Substitutions in a nanobody directed at a bacterial DUF2185 domain-containing protein

Target sequence: MKIIEENKNKSAITTKYVVNNNSIIVSVFYDEDGDWQFFGKEEVSEEDAIVVSIQEMIDIDKSLVNLPDLKEGESAYRKNKESIWLIRK

Starting nanobody (VHH) sequence: QVQLVESGGGVVQPGRSLRLSCAASGFSGNVLAKGWYRQAPGKQRELVASILKVRDLINYADSVKGRFTISRDNSKNTMYLQMNSLKPEDTAVYYCATSSSTRLTERTVDHWGQGTQVTVSS

The two are predicted to dock like this:
Amino acid sequence: MKIIEENKNKSAITTKYVVNNNSIIVSVFYDEDGDWQFFGKEEVSEEDAIVVSIQEMIDIDKSLVNLPDLKEGESAYRKNKESIWLIRK
Amino acid sequence: QVQLVESGGGVVQPGRSLRLSCAASGFSGNVLAKGWYRQAPGKQRELVASILKVRDLINYADSVKGRFTISRDNSKNTMYLQMNSLKPEDTAVYYCATSSSTRLTERTVDHWGQGTQVTVSS
């Protein structure tokens, strides 16, 4: 699944650090349910998670459109905003 | 309409095992947290174990850590609680619960099962 082909109104999970603190997104999951999750470098606890739309995520970081095609259960990571995405199975 | 149906409860001796199942039907697409609560007679209902969609984070009550294991099977839309080394203190009605919130608390639960009785006695 490429994020550019996803329903932009679909719910996704990210963190307060990404939304409120400009944390750079370095880890992206296309989970076993076919849902998207987006994380910065911070350790994630349940209280840090927030729900957003796919469109809101792309608005926060337009470089997300460069994510590779991910299968359910796969993730992509990068070192920083200028790095390419690498798939982790 | 979402329905949650627990099964697998029963009467067992201390040290034995049981596996609880929670089958969901009429599924809403927004389940972000799911888990098991229990209530013993005369006690407050307590969280036993949960799985959160965020990073598949799993939480356990301290009293069950190392003995109980929560898991799920997405192909069957079913959640499990494997209960090993059962103690009389584990005697309770066990409820499955789901939430559209990122956290599972009594205030965030959207749907409760009817409960299944677990009795541990010699």
């Amino acid at each position: 699944m490429k994020i550019i082909e996803e329903n932009k109104n679909k719910s996704a999970i990210t963190t307060k650090y990404v939304v409120n603190n400009n944390s750079i997104i370095v880890s992206v999951f296309y989970d076993e349910d076919g849902d998207w999750q987006f994380f910065g470098k911070e350790e994630v606890s349940e209280e840090d998670a927030i729900v957003v739309s796919i469109q809101e995520m792309i608005d926060i970081d337009k470089s997300l459109v460069n994510l590779p095609d991910l299968k359910e259960g796969e993730s992509a990571y990068r070192k920083n905003k200028e790095s390419i995405w690498l798939i982790r199975k | 309409q979402v329905q949650l149906v627990e099964s697998g409860g029963g009467v067992v001796q201390p040290g034995r095992s049981l596996r609880l199942s929670c089958a969901a039907s009429g599924f809403s697409g927004n389940v972000l947290a799911k888990g098991w609560y229990r209530q013993a007679p005369g006690k407050q209902r307590e969280l036993v174990a949960s799985i959160l969609k965020v990073r598949d984070l799993i939480n356990y009550a301290d009293s069950v850590k190392g003995r109980f294991t929560i898991s799920r099977d997405n192909s069957k839309n079913t959640m499990y609680l494997q209960m090993n080394s059962l103690k009389p203190e584990d005697t309770a009605v066990y409820y499955c619960a789901t939430s559209s919130s990122t956290r599972l608390t009594e205030r965030t639960v959207d749907h409760w099962g009817q409960g299944t009785q677990v009795t541990v006695s010699s």

The site on the DUF2185 protein comprised a hydrophobic strand surface (I13, F29, F39, A49, V51) and two acidic regions, D31 to D35 and the helical E46 and E47. The binder's CDR2 supplied most of the starting interface, with support from CDR3 and framework residues R72 and N74. Numbering is sequential along each chain and follows no antibody scheme. All structures and outcomes below were predicted by a model and remain unverified by experiment. Each design was made from the best one so far, termed the parent sequence.

Design 1. L52R, V54N, R55I and T102H were combined. In the starting binder, L52 lay against target E46, V54 against I13, F39 and A49, R55 against F29 and F39, and T102 against A49. Together, the substitutions pushed predicted binding sharply downward. No reliable complex was obtained. Placing polar asparagine on a hydrophobic surface may have contributed, but its effect was not isolated.

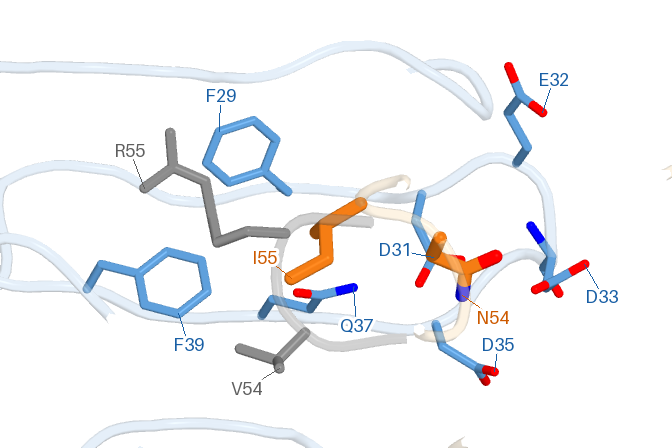
V54N and R55I, laid onto the parent's pose near target F29, Q37 and F39, with old side chains gray, new ones orange and target residues blue. Each close-up shows one of several predicted models, with close polar atoms joined by dashes; the text goes by what most predictions agree on, which may be fewer bonds.

Design 2. L57N replaced a CDR2 leucine that rested on target S45. The variant was predicted to bind far more weakly than the parent sequence and could not be placed with confidence. Since the two side chains are similar in size, the loss of nonpolar character probably mattered, either at the interface or within the loop.

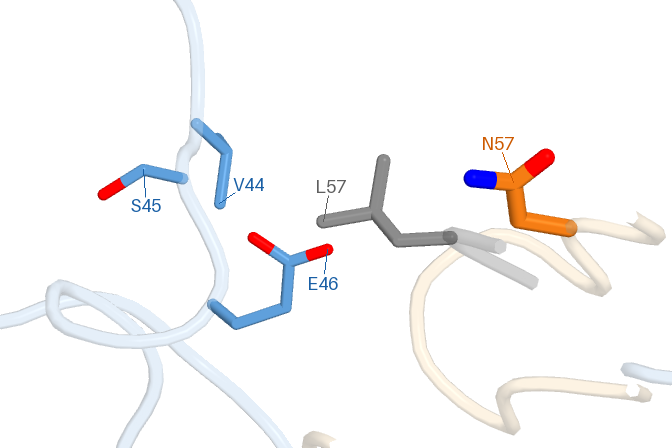
L57N beside target V44, S45 and E46.

Design 3. V54M, N59D and R103E changed the valine on the hydrophobic surface and two partners of target E46: binder N59 formed a hydrogen bond with it, and R103 a salt bridge. With these substitutions, recognition of the target was expected to deteriorate severely. The binding mode was unresolved. Two new carboxylates facing a glutamate would plausibly be repelled, although the larger methionine may also have interfered.

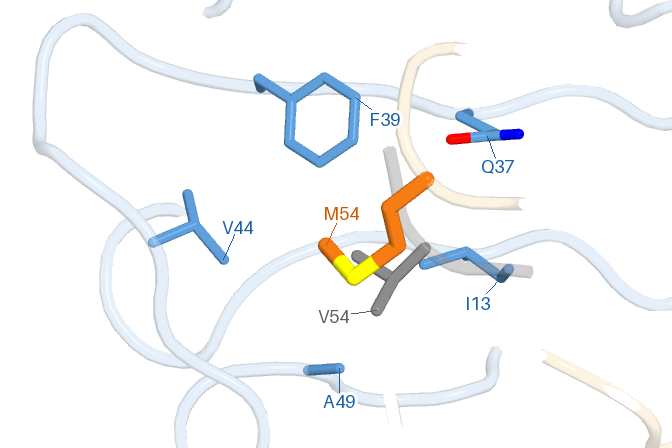
V54M among target I13, F39 and A49.

Design 4. R103T alone replaced the CDR3 arginine paired with target E46. Compared with the parent sequence, this binder showed a loss of predicted affinity. T103 touched target E46 and E47, and hydrogen bonds appeared from binder T102 to the E46 backbone and from binder N30 to S11. These apparently did not offset the loss of the salt bridge, the N59 bond to E46 and the L57 contact with S45.

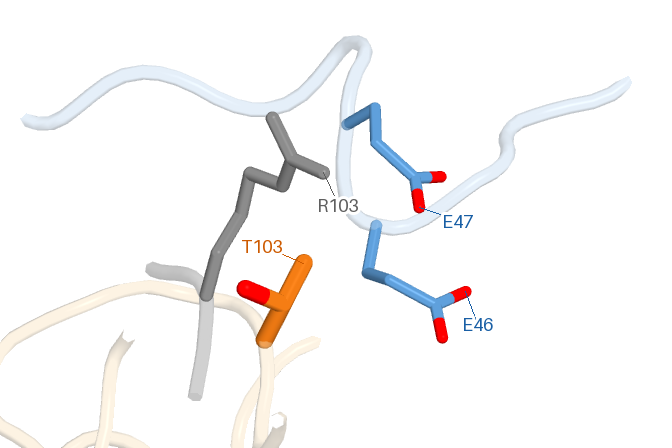
R103T beside target E46 and E47.

Design 5. L32Y altered a CDR1 leucine that only grazed target I13 and V51. The substitution moved predicted binding upward, and this design became the parent sequence. Y32 packed against target I13, D35 and V51 and hydrogen-bonded to S11, while binder N30 gained bonds to S11 and D35. The longer reach of tyrosine probably filled underused space, outweighing the lost framework contacts with target D33 and the R55 contact with F29.

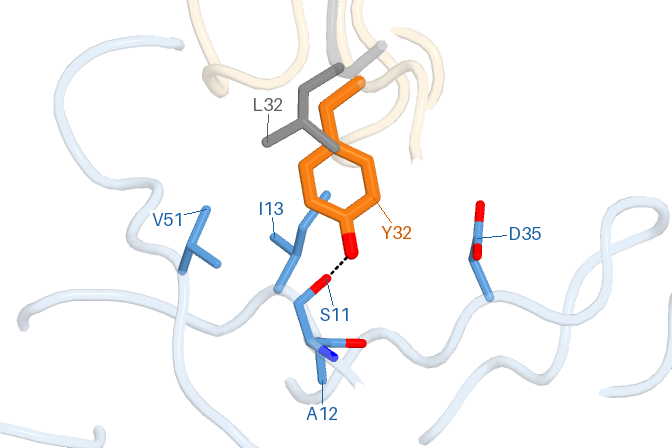
L32Y near target S11, I13, D35 and V51.

Design 6. N30G, Y32V, L52F and R103Y were made together. Binder N30 and Y32 had both engaged target S11 and D35, while L52 and R103 met E46. Modelled binding was much weaker than for the parent sequence, and no dependable pose emerged. Removing the CDR1 hydrogen-bonding groups and the charge opposite E46 could have weakened both sides of the interface.

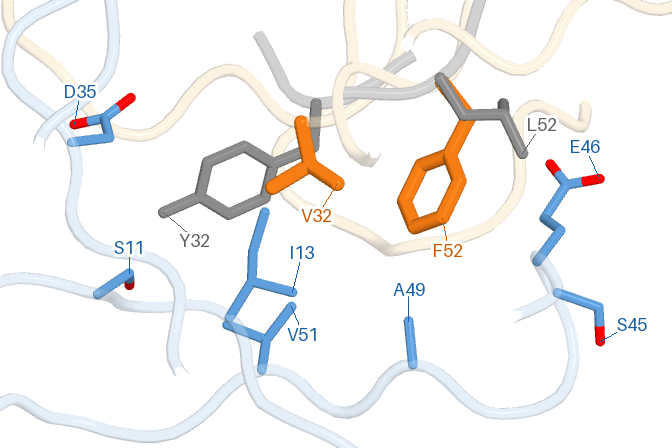
Y32V and L52F with target S11, I13, D35 and E46.

Design 7. This design carried Y32S, K53R, R55I and R103I. Binder K53 had formed salt bridges with target D31, D33 and D35; Y32 covered I13 and V51, R55 met F39 and V44, and R103 paired with E46. Recognition was predicted to deteriorate greatly. The complex was too uncertain to assign contacts. Arginine preserved the charge at position 53, so its different shape or the losses at the other positions may have been responsible.

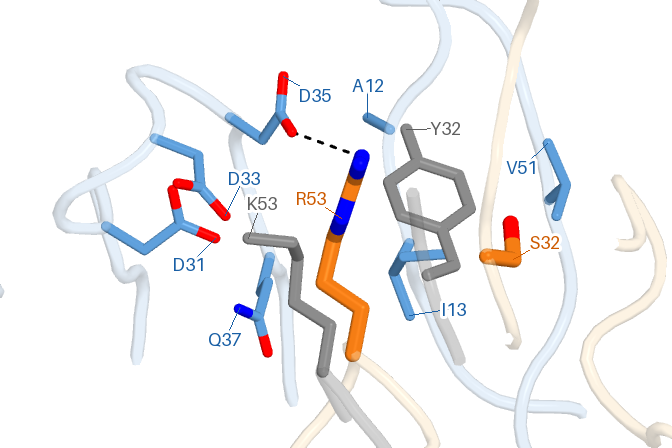
K53R and Y32S near target I13, D31, D33 and D35.

Design 8. L52I exchanged the leucine against target E46 for its isomer. Relative to the parent sequence, the binder lost computed affinity. I52 still touched E46, and contacts with target F29 and D33 returned, but binder V54 left A49. Branching closer to the backbone may have shifted CDR2, although the contacts did not clearly explain the result.

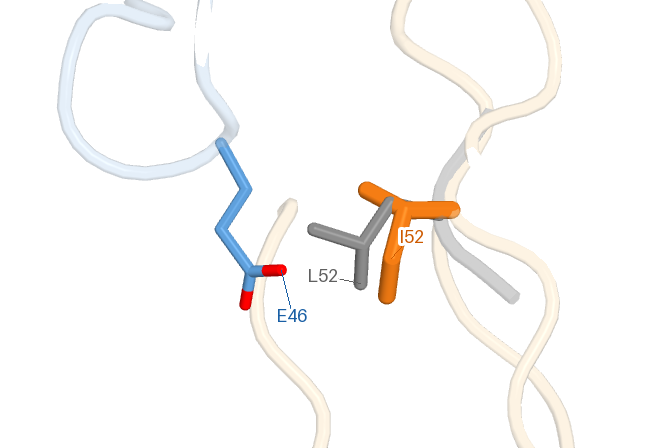
L52I beside target E46.

Design 9. Y32I, L52K, V54M and T102L were combined. Binder Y32, V54 and T102 had all contacted target I13, the latter two also reaching A49, and L52 lay on E46. The set drove predicted binding steeply downward, leaving no trustworthy pose. Larger side chains at 54 and 102 may have crowded the strand surface, but no single cause could be identified.

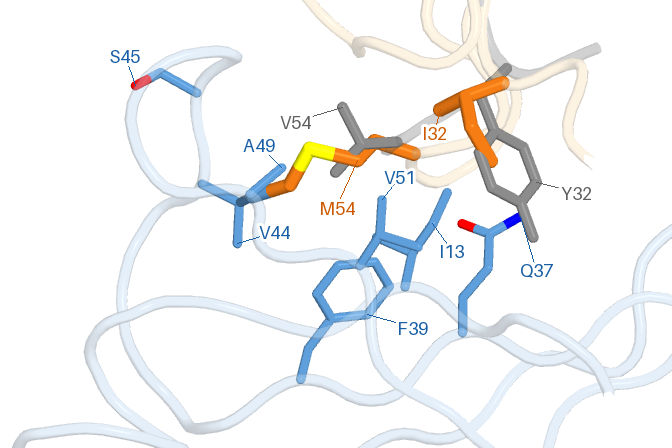
V54M and Y32I with target I13, F39, A49 and V51.

Design 10. Y32L, K53L, T102I and R103V put aliphatic side chains where the binder had met target S11, the aspartate cluster, A49 and E46, respectively. The variant was computed to bind far less tightly than the parent sequence. Its placement was uncertain. Leucine at 53 would leave the target aspartates without their shared counter-charge, a likely cost among several.

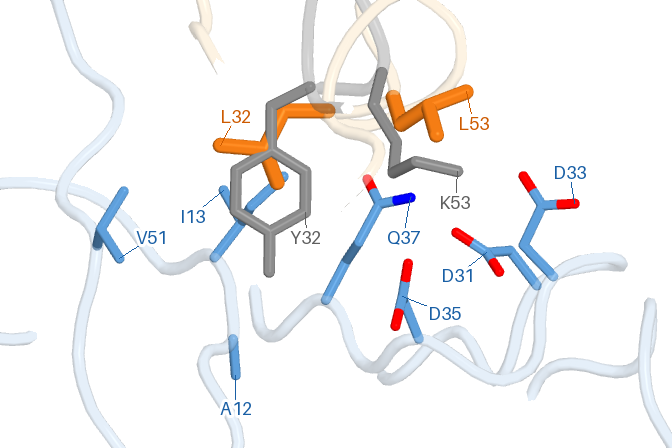
K53L and Y32L near target I13, D31, D33 and D35.

Design 11. The substitutions were N30R, R55L, L57M and L104F. Binder N30 had hydrogen-bonded to target S11 and D35, R55 lay on F39 and V44, L57 on S45 and E46, and L104 only brushed E46. Recognition was expected to improve, and all four were carried forward. R30 formed a salt bridge with target D35, although it approached the like-charged K10. L55 covered target F29, F39 and V44, M57 met V44 and S45, and the F104 backbone bonded to E46. Better matching of charge and hydrophobicity plausibly compensated for Y32 losing its bonds to target S11.

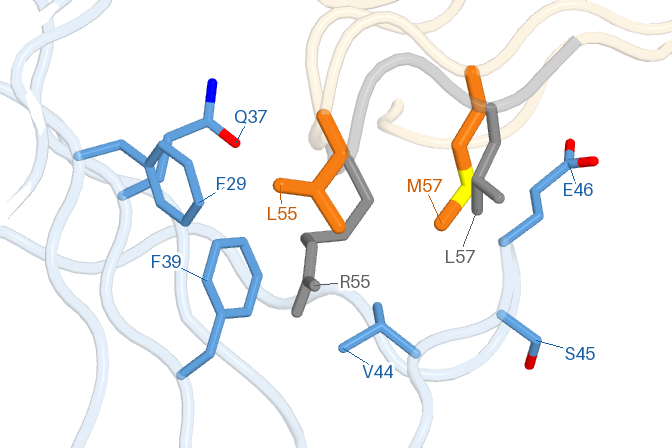
R55L and L57M beside target F29, F39, V44 and S45.

Design 12. D56G, R103T and E106L were introduced together. Binder D56 and E106 had no persistent target contact, and R103 now rested on target E46 without a salt bridge. The binder showed a gain in predicted affinity over the parent sequence and replaced it. T103 contacted target E46 and E47, and binder T102 bonded to the E46 backbone, while V54 left F39 and A49. G56 and L106 made no lasting contact, but removing two negative charges may have eased the approach to an acidic site.

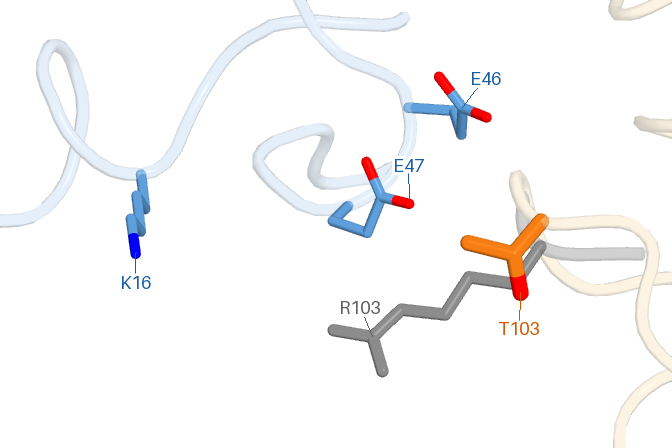
R103T with target K16, E46 and E47.

Design 13. Y32F, L55R and T103R were combined. Binder Y32 had lain on target I13 and V51, L55 on F29, F39 and V44, and T103 on E46 and E47. The substitutions pushed modelled binding far downward. F32 retained the ring's packing, but R55 lacked the contacts with target F29 and V44, and binder T102 lost its bond to E46. These losses offered a plausible explanation, despite contacts regained by binder V54 and N59.

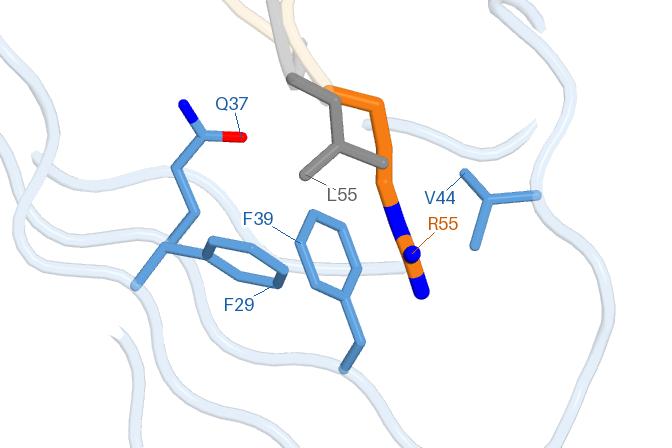
L55R near target F29, Q37, F39 and V44.

Design 14. L55Y alone replaced the leucine on target F29, F39 and V44. The variant was predicted to bind more weakly than the parent sequence. Y55 kept both phenylalanine contacts and the backbone bond to target Q37 but lost V44. In CDR3, T102 lost its bond to target E46 and T103 its contact with E47. The larger ring may have changed how the binder was seated.

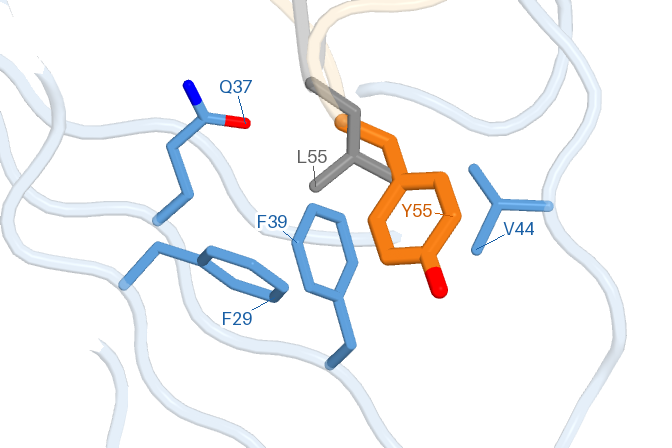
L55Y among target F29, Q37, F39 and V44.

Design 15. This design carried R30K, Y32F, L55G and T102S. Binder R30 had paired with target D35, Y32 and L55 covered the hydrophobic surface, and T102 engaged A49 and the E46 backbone. With these changes, predicted recognition deteriorated sharply. K30 and F32 preserved their predecessors' contacts, whereas G55 kept only the backbone bond to target Q37, and S102 touched E46 without bonding to it. The losses at 55 and 102 were therefore the likelier causes.

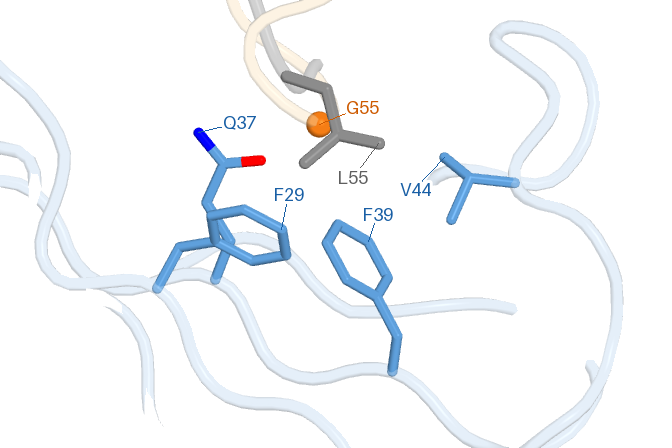
L55G beside target F29, Q37, F39 and V44.

Design 16. T103R alone restored arginine where threonine had touched target E46 and E47. In comparison with the parent sequence, the binder showed a loss of modelled affinity. R103 reached both glutamates without forming a salt bridge, and the T102 bond to the E46 backbone disappeared, although binder V54 and M57 gained packing. Read alongside design 4, this suggested that arginine was preferable to threonine only where it could form the ion pair.

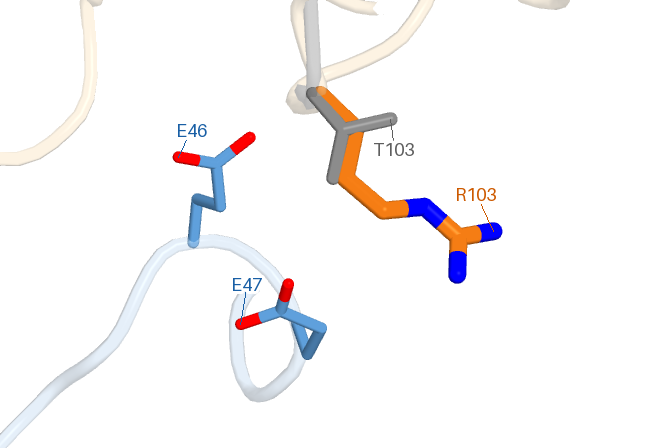
T103R beside target E46 and E47.

Design 12 was the best overall, with a confidently modelled interface and predicted binding far better than that of the starting nanobody. It carried N30R, L32Y, R55L, D56G, L57M, R103T, L104F and E106L.

Final sequence: QVQLVESGGGVVQPGRSLRLSCAASGFSGRVYAKGWYRQAPGKQRELVASILKVLGMINYADSVKGRFTISRDNSKNTMYLQMNSLKPEDTAVYYCATSSSTTFTLRTVDHWGQGTQVTVSS

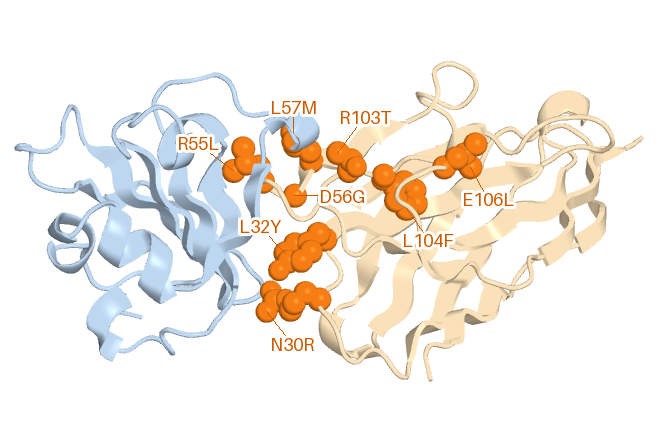
The final complex, with the target pale blue, the binder pale orange and side chains that differ from the start as orange spheres.

The predictions favored a binder that combined positive charge at the target's aspartate cluster with closely fitted nonpolar groups on its strands. Binder K53 paired with target D31, D33 and D35, supported by binder R30, R72 and N74, although K53 was never varied alone. On the hydrophobic surface, the favored residues were tyrosine at 32 against target I13 and V51, valine at 54 against I13, and leucine at 55 against F29, F39 and V44. Around target E46 and E47, the predictions favored leucine at 52 and threonines at 102 and 103, with the choice at 103 depending on the surrounding sequence.

Single substitutions argued against isoleucine at binder position 52, tyrosine at 55 and asparagine at 57. Combined substitutions argued, less specifically, against removing the charge at 53, placing a larger or polar residue at 54, replacing L55 with glycine or arginine, and setting acidic side chains opposite target E46.